# Reading an antibody interface on a DUF2203 family protein

The target is a DUF2203 family protein from Chloroflexota.

Target sequence: MMESDQFTLDEANALVPWLAETFRKLELVRQEYVTLQERISDLAKRSGSDDETAQLAASAELLARQIEEAVEDILDRGIIVRDVAIGLVDFPSQREGREVYLCWIGGEERIDFWHETNRGFSHRERL

Starting antibody, heavy-chain and light-chain variable domains: VH: DVQLQESGPSLVKPSQTLSLTCSVTGDSDTSDHVSWIRKFPGNRLEYMGYVLSAESTYYNPSLKSRISITRDTSKNQYYLDLNSVTTEDTATYYCANLLLDYWGQGTLVTVSA VL: DIVLTQSPATLSVTPGNSVSLSCRASQSILKSLHWYQQKSHESPRLLIKYASTLESGIPSRFSGSGSGTDFTLSINSVETEDFGMYFCQQSFALPYTFGGGTKLEIK

In silico complex, binder last:
Amino acid sequence: MMESDQFTLDEANALVPWLAETFRKLELVRQEYVTLQERISDLAKRSGSDDETAQLAASAELLARQIEEAVEDILDRGIIVRDVAIGLVDFPSQREGREVYLCWIGGEERIDFWHETNRGFSHRERL
Amino acid sequence: DVQLQESGPSLVKPSQTLSLTCSVTGDSDTSDHVSWIRKFPGNRLEYMGYVLSAESTYYNPSLKSRISITRDTSKNQYYLDLNSVTTEDTATYYCANLLLDYWGQGTLVTVSA
Amino acid sequence: DIVLTQSPATLSVTPGNSVSLSCRASQSILKSLHWYQQKSHESPRLLIKYASTLESGIPSRFSGSGSGTDFTLSINSVETEDFGMYFCQQSFALPYTFGGGTKLEIK
């Protein structure tokens, strides 16, 4: 098994700007998706235009794929996504010879925290 | 183990500000952030918002002109202020950690003349 | 806001039998769905996170499944301490929202 699944602090911090931009874009797409689904639901209740409902459904499907692709991009780098809405991720790492998670949440300029693998955000400790 | 405890008045008059405190105790080195949630009569739960240590906050749009969530890191205390309350704000108010893994015991606040 | 619809509203069961509780989201929330138990005069207790991950300290008779819009909480061989309210909650988008609850009661 390759060790490429783990990050040093420097490697993880190098990804923070990309993570921040990815979650910013993802939030915009999620907001658009939610709004669009509400509109589709309203139109379905009126038994109205099937053409308009079909167009909105196609647009919603494209947004759903964008959301999935963004999350997959993060996962493909070996980063664990804990909460998509607030941008909470964990980076597998090592501390004193054991596996830990480096913890980052949207809005943080760098990674300053870690926690044990059987713990979460609420029990993170400063590096 | 981390414990959350809500405190504040149990009775507030209409048009006043509801002010609650969430005190965080237990793990001395835990940097946690607090969410506020309320439960109305009839069992409907409403997420109110959160505050992070990075000066980032979120308020449910349904409350956004009336709500303020703040923190005092030196006291491990988090504050909820809800302005201009009406009887519709009668609920049990909970603080919880950011991701709602664990909750305080809750405090019932009744808004009544 | 994302609406979560729980069914049934009330579920009566004899201890020892198994049950399933349903939560349906108004749109896909991937696996960002969590289950809570709340007994009378207690705060909510997290049971299942991210659709299927059992929270530490929760009995293995609880399990969760689903993705997208349809989610299920299953309780195998219900015990007397399991009676109470069950809520689902989504964390896909802010504001977080909750279902209306299912009351699990003794038959």

Every structure and every change in binding described here is computed, and none has been measured at the bench. Residues are numbered sequentially along each chain.

## Light-chain CDR-L3, near V34 and A85

The first mutant carries light-chain A93V. A93 sits in CDR-L3, where its small side chain makes only slight contact with the target's V34 and A85. The mutant is a poorer predicted binder, so the starting antibody remains the current lead. The model gives no reliable placement for V93, so its contacts can't be read. One plausible reason is size: valine is bulkier than alanine, and this spot may have little room to spare.

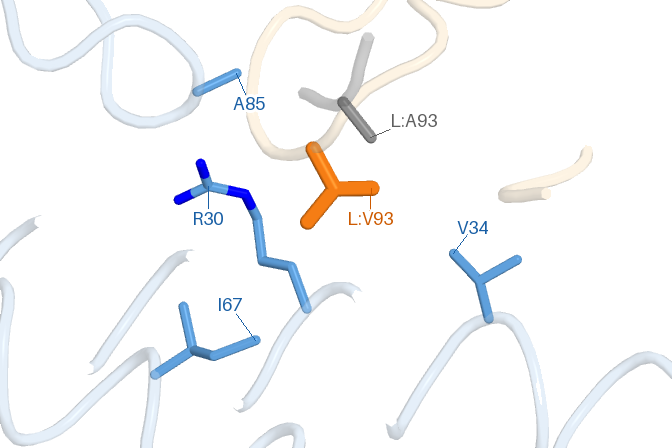
Light-chain A93V, with the old side chain in gray, the new one in orange and the target's R30, V34, I67 and A85 in blue. These views use one predicted model apiece and draw its polar contacts as dashes; the description keeps to bonds found in a majority of the models.

The same position now takes serine, as light-chain A93S. The residue being replaced is again A93, lightly touching the target's V34 and A85. Predicted binding is improved, and A93S is carried forward in the new current lead. S93 itself makes only light contact, now with the target's R30 and A85. Around it, light-chain F92 gains packing on V84, light-chain L30 gains packing on V71, and heavy-chain D27 forms a salt bridge with R119. Some contacts go the other way: heavy-chain D32 leaves S122, heavy-chain L99 leaves I86, and light-chain Q27 leaves V34. Serine is nearly as small as alanine but polar, which probably suits a tight spot beside a charged arginine.

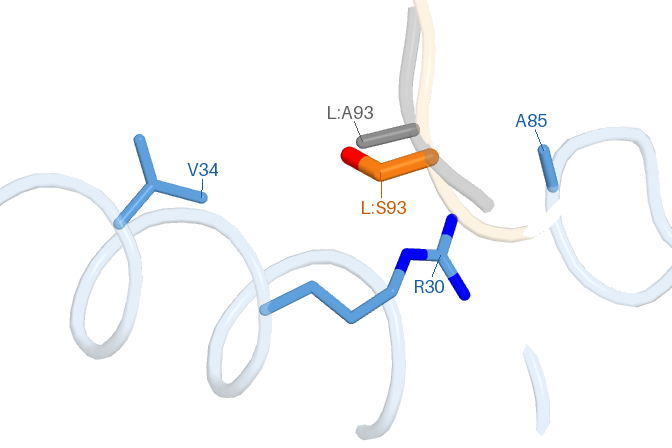
Light-chain A93S beside the target's R30, V34 and A85.

## Heavy-chain CDR-H1, near S122 to R124

The replacement here is heavy-chain D29I. D29 lies in CDR-H1 and lightly touches a loop of the target at S122, H123 and R124. This mutant is predicted to be strongly damaging, and the current lead stays as it is. I29 can't be placed with confidence. The likely problem is a mismatch in polarity, since a charged side chain gives way to a greasy one next to polar and charged neighbors.

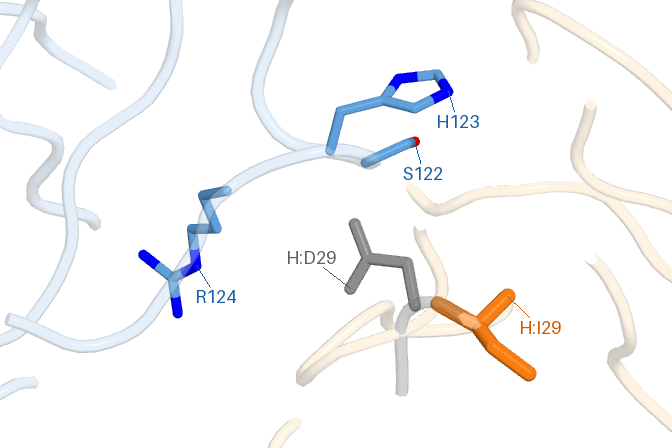
Heavy-chain D29I facing the target's S122, H123 and R124.

## Light-chain loops, along R30, I67 and V84

Next comes light-chain F92Y. In the current lead, F92 of CDR-L3 packs against the target's R30, I67 and V84. Tyrosine keeps the aromatic ring and adds a hydroxyl. The mutant is a far poorer predicted binder and is not kept. With no dependable position for Y92, the explanation is tentative: the extra polar group may sit badly against the greasy side chains of I67 and V84.

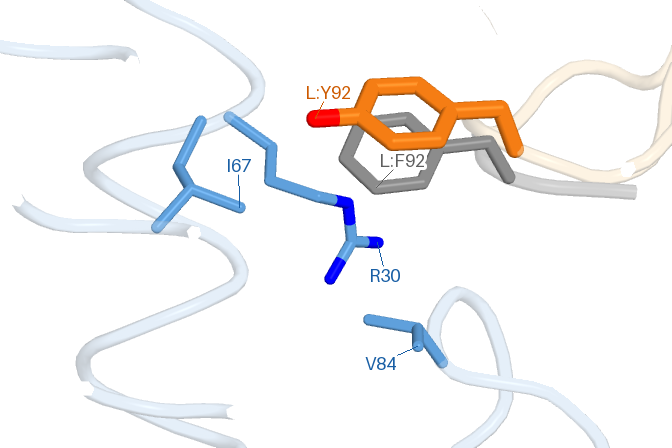
Light-chain F92Y at the target's R30, I67 and V84.

In neighboring CDR-L1, light-chain L30F exchanges one greasy side chain for a larger, aromatic one. L30 packs on the target's helix residues E68 and V71. Predicted binding is essentially unchanged, so the replacement is tolerated but not carried forward. F30 keeps E68, gives up V71 and picks up A64. Nearby, light-chain Q27 gains packing on V34 and Q37, while F92 trades V84 for Y33. Both side chains are hydrophobic, which may be why the swap costs so little.

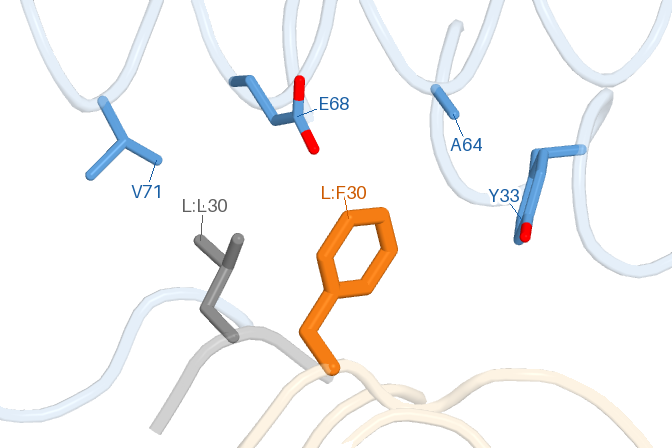
Light-chain L30F among the target's Y33, A64, E68 and V71.

Light-chain F92N returns to CDR-L3, where F92 still covers the target's R30, I67 and V84. Asparagine is smaller than phenylalanine and carries a polar amide. The replacement is computed to be highly unfavorable, and F92 stays. N92 has no trustworthy placement in the model. As with tyrosine, a polar group facing I67 and V84 is the likeliest trouble.

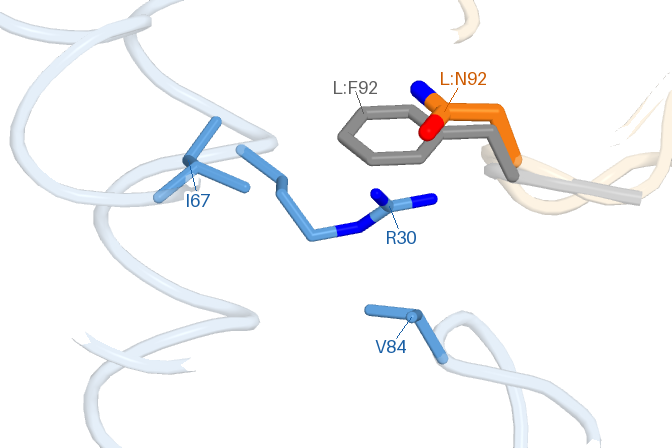
Light-chain F92N at the target's R30, I67 and V84.

## Heavy-chain CDR-H3, near D83 and L88

Heavy-chain L99I is a subtle change, with the same atoms arranged in a different shape. L99, in CDR-H3, packs on D83 and L88, both in strands of the target. The mutant is expected to hurt binding, and the current lead keeps its leucine. The pose of I99 is too uncertain to show which contacts survive. Since greasiness barely changes, the shape of the side chain is the more likely cause: isoleucine branches closer to the backbone than leucine does.

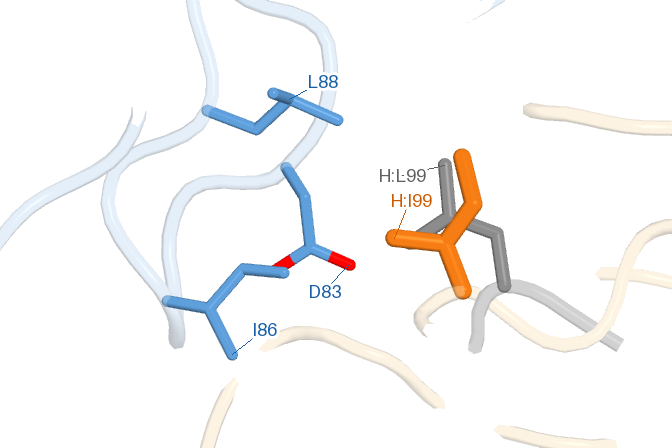
Heavy-chain L99I near the target's D83, I86 and L88.

## Light-chain loops and heavy-chain CDR-H2

This mutant combines two CDR-L3 replacements, light-chain F92D + L94I. F92 packs on the target's R30, I67 and V84, and L94 packs on I86. Predicted binding is greatly reduced, and neither replacement is carried forward. Neither new side chain is confidently placed. A negative charge at 92 might have been drawn to R30, yet it would also face the greasy I67 and V84, which may outweigh that. Because the two changes come together, the share due to L94I is unknown.

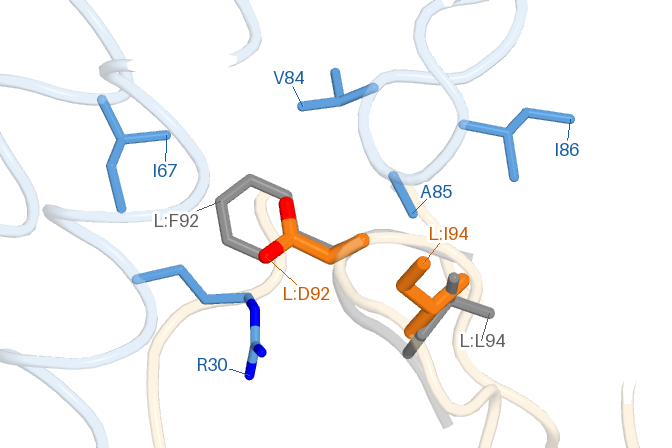
Light-chain F92D and L94I, with the target's R30, I67, V84, A85 and I86.

Light-chain S32L + Y50I is another pair. S32, in CDR-L1, only grazes the target's V84. Y50, in CDR-L2, packs on R82, and its side chain hydrogen-bonds to that residue's backbone. The pair makes a poorer predicted binder, and the current lead is unchanged. L32 does pack on V84, but F92 loses its own contact there, and I50 holds no steady contact with the target. Isoleucine can't make the side-chain hydrogen bond that tyrosine made, which probably contributes, though the pair doesn't separate the two effects.

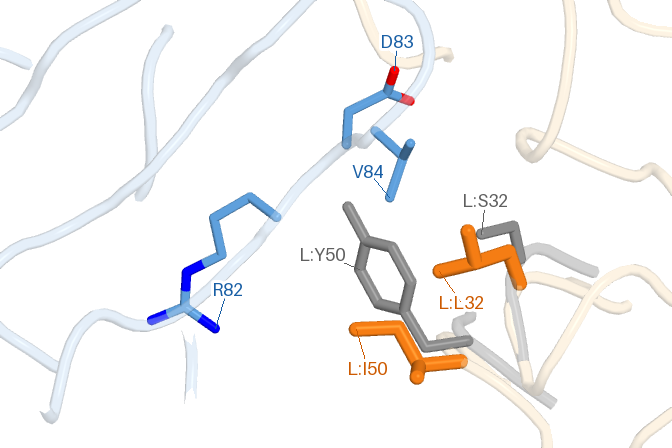
Light-chain S32L and Y50I near the target's R82, D83 and V84.

The next mutant spans both chains: heavy-chain L52F + light-chain F92A. L52, in CDR-H2, packs on the target's I105 and F121, while F92 covers R30, I67 and V84. Together they are a far better predicted binder, and both are carried forward in the new current lead. F52 still packs on I105 but not, in this model, on F121. A92 makes only slight contact with R30, V84 and A85. CDR-L1 closes in on R30, through a side-chain hydrogen bond from Q27 and a backbone hydrogen bond from S28, which also packs on E68. Heavy-chain Y50 loses I86. One reading is that the small, nonpolar alanine leaves room for CDR-L1 to reach R30, but the pair can't show how much each replacement contributes.

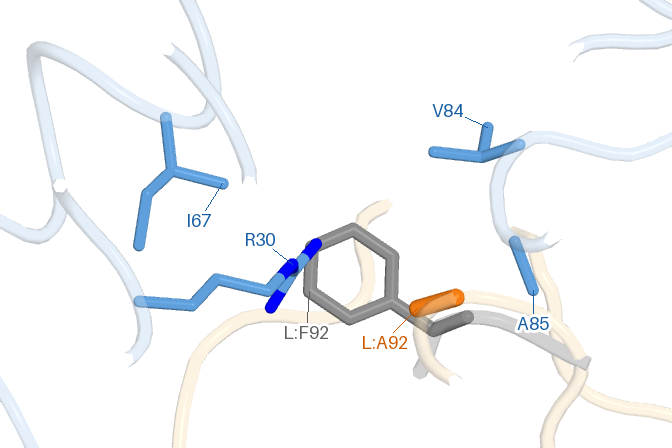
Light-chain F92A, with the target's R30, I67, V84 and A85.

## Heavy-chain loops, around I86 and F121

Heavy-chain D29I + T57I places isoleucine in both CDR-H1 and CDR-H2. In the current lead, neither D29 nor T57 has a steady contact with the target. The mutant is predicted to be severely damaging, and both original residues stay. Neither isoleucine is reliably positioned. The contacts don't explain so large a drop, and the effect of T57I can't be isolated, although D29I also did badly alone.

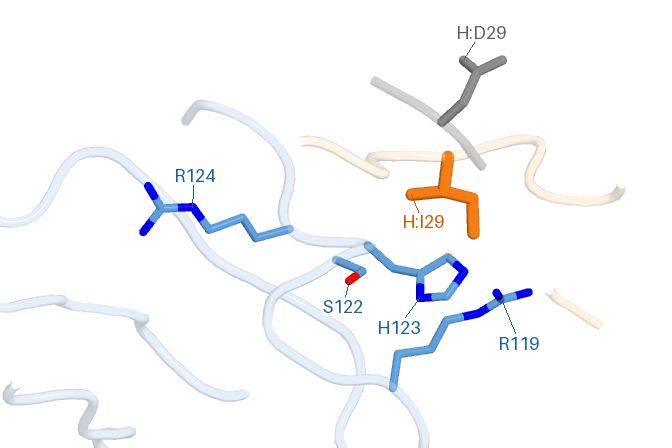
Heavy-chain D29I laid onto the earlier design's pose, with the target's R119, S122, H123 and R124.

At CDR-H3, heavy-chain L99D puts an acid where L99 packs on the target's D83 and L88. Predicted binding falls sharply, and leucine is retained. D99 has no confident position, but simple charge offers a likely reason: a second negative group would sit close to D83 and offer nothing greasy to L88.

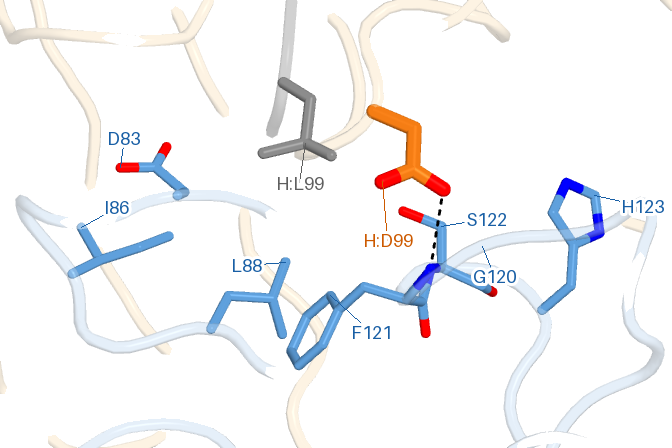
Heavy-chain L99D and the target's D83, I86, L88, G120, F121, S122 and H123.

Heavy-chain D32Y + L98D changes CDR-H1 and CDR-H3 at once. D32 has no steady contact with the target, whereas L98 packs on I86 and F121. This mutant is a far poorer predicted binder, and neither replacement is kept. Both new side chains lack a dependable placement. Setting a charged group against the hydrophobic I86 and F121 is a plausible cause, but D32Y is never tested apart from it.

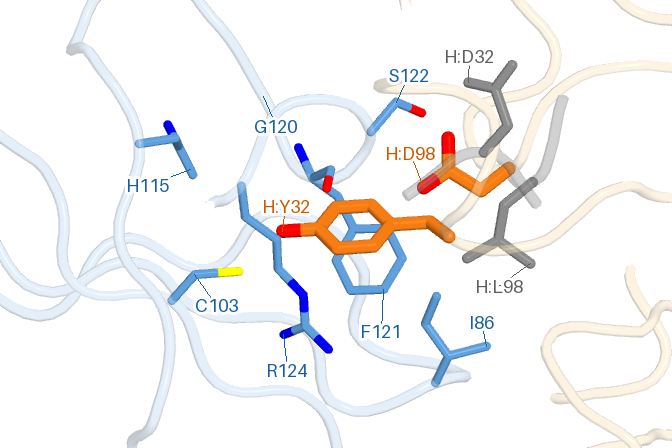
Heavy-chain D32Y and L98D laid onto the earlier design's pose, with the target's I86, C103, H115, G120, F121, S122 and R124.

## Light-chain CDR-L3, beside D83

Light-chain Y96K swaps an aromatic residue for a long, positively charged one. Y96 hydrogen-bonds to the target's D83 and packs on D83 and A85. The replacement is computed to be favorable, and Y96K joins the current lead. K96 forms a salt bridge with D83 and still packs on A85, while heavy-chain Y50 regains its packing on I86. Opposite charges meeting at D83 are the likely reason.

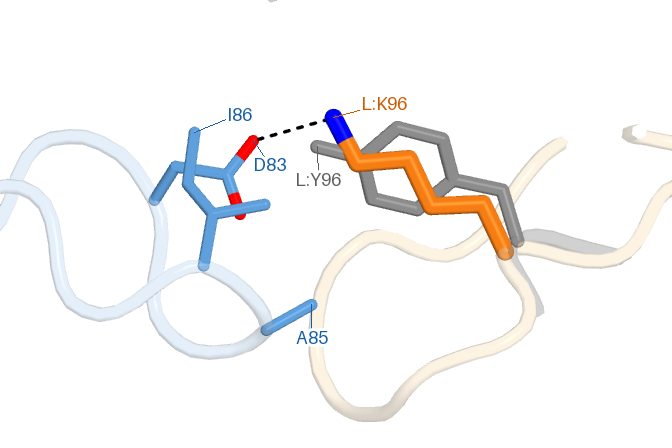
Light-chain Y96K with the target's D83, A85 and I86.

## The best design

The best design overall is this last lead, carrying light-chain A93S, F92A and Y96K with heavy-chain L52F. It is a far better predicted binder than the starting antibody.

Final antibody, heavy-chain and light-chain variable domains: VH: DVQLQESGPSLVKPSQTLSLTCSVTGDSDTSDHVSWIRKFPGNRLEYMGYVFSAESTYYNPSLKSRISITRDTSKNQYYLDLNSVTTEDTATYYCANLLLDYWGQGTLVTVSA VL: DIVLTQSPATLSVTPGNSVSLSCRASQSILKSLHWYQQKSHESPRLLIKYASTLESGIPSRFSGSGSGTDFTLSINSVETEDFGMYFCQQSASLPKTFGGGTKLEIK

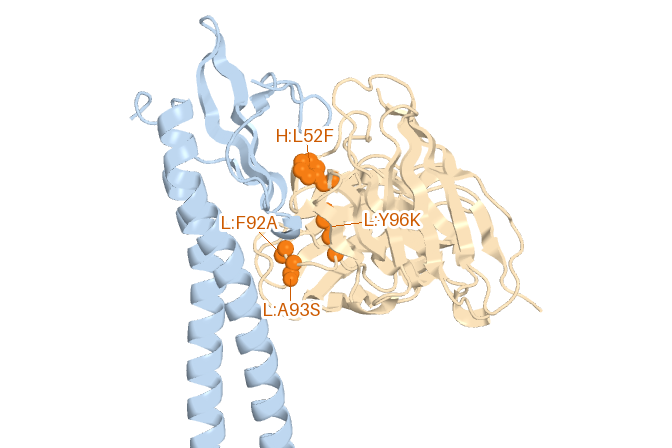
The whole final complex, with the target in pale blue, the binder in pale orange and the side chains that differ from the start as orange spheres.

## What this target wants from a binder

The predictions favor a greasy heavy-chain center. L98 packs on the target's I86 and F121, and F52 on I105, E108 and F121. L99 meets D83 and L88, and there even isoleucine is predicted to cost binding, and aspartate far more. An acid at 98 also looks unwise, though it was tried only alongside D32Y. D29 is best left alone, even though its contacts are slight.

The light chain needs more polarity. K96 answers the negative charge of D83, Q27 and S28 hydrogen-bond to R30, and light-chain Y50 reaches the backbone of R82. Losing that tyrosine goes with weaker predicted binding, but only in a pair. Position 93 favors something small: serine, which hydrogen-bonds to E27 in the final model, over alanine, and alanine over valine. Position 30 accepts leucine or phenylalanine.

Position 92 is the subtlest. Tyrosine and asparagine are each predicted to be very damaging there, as is aspartate in a pair, while alanine belongs to the strongly favorable pair with L52F. Small and nonpolar is the better bet, with the credit still shared.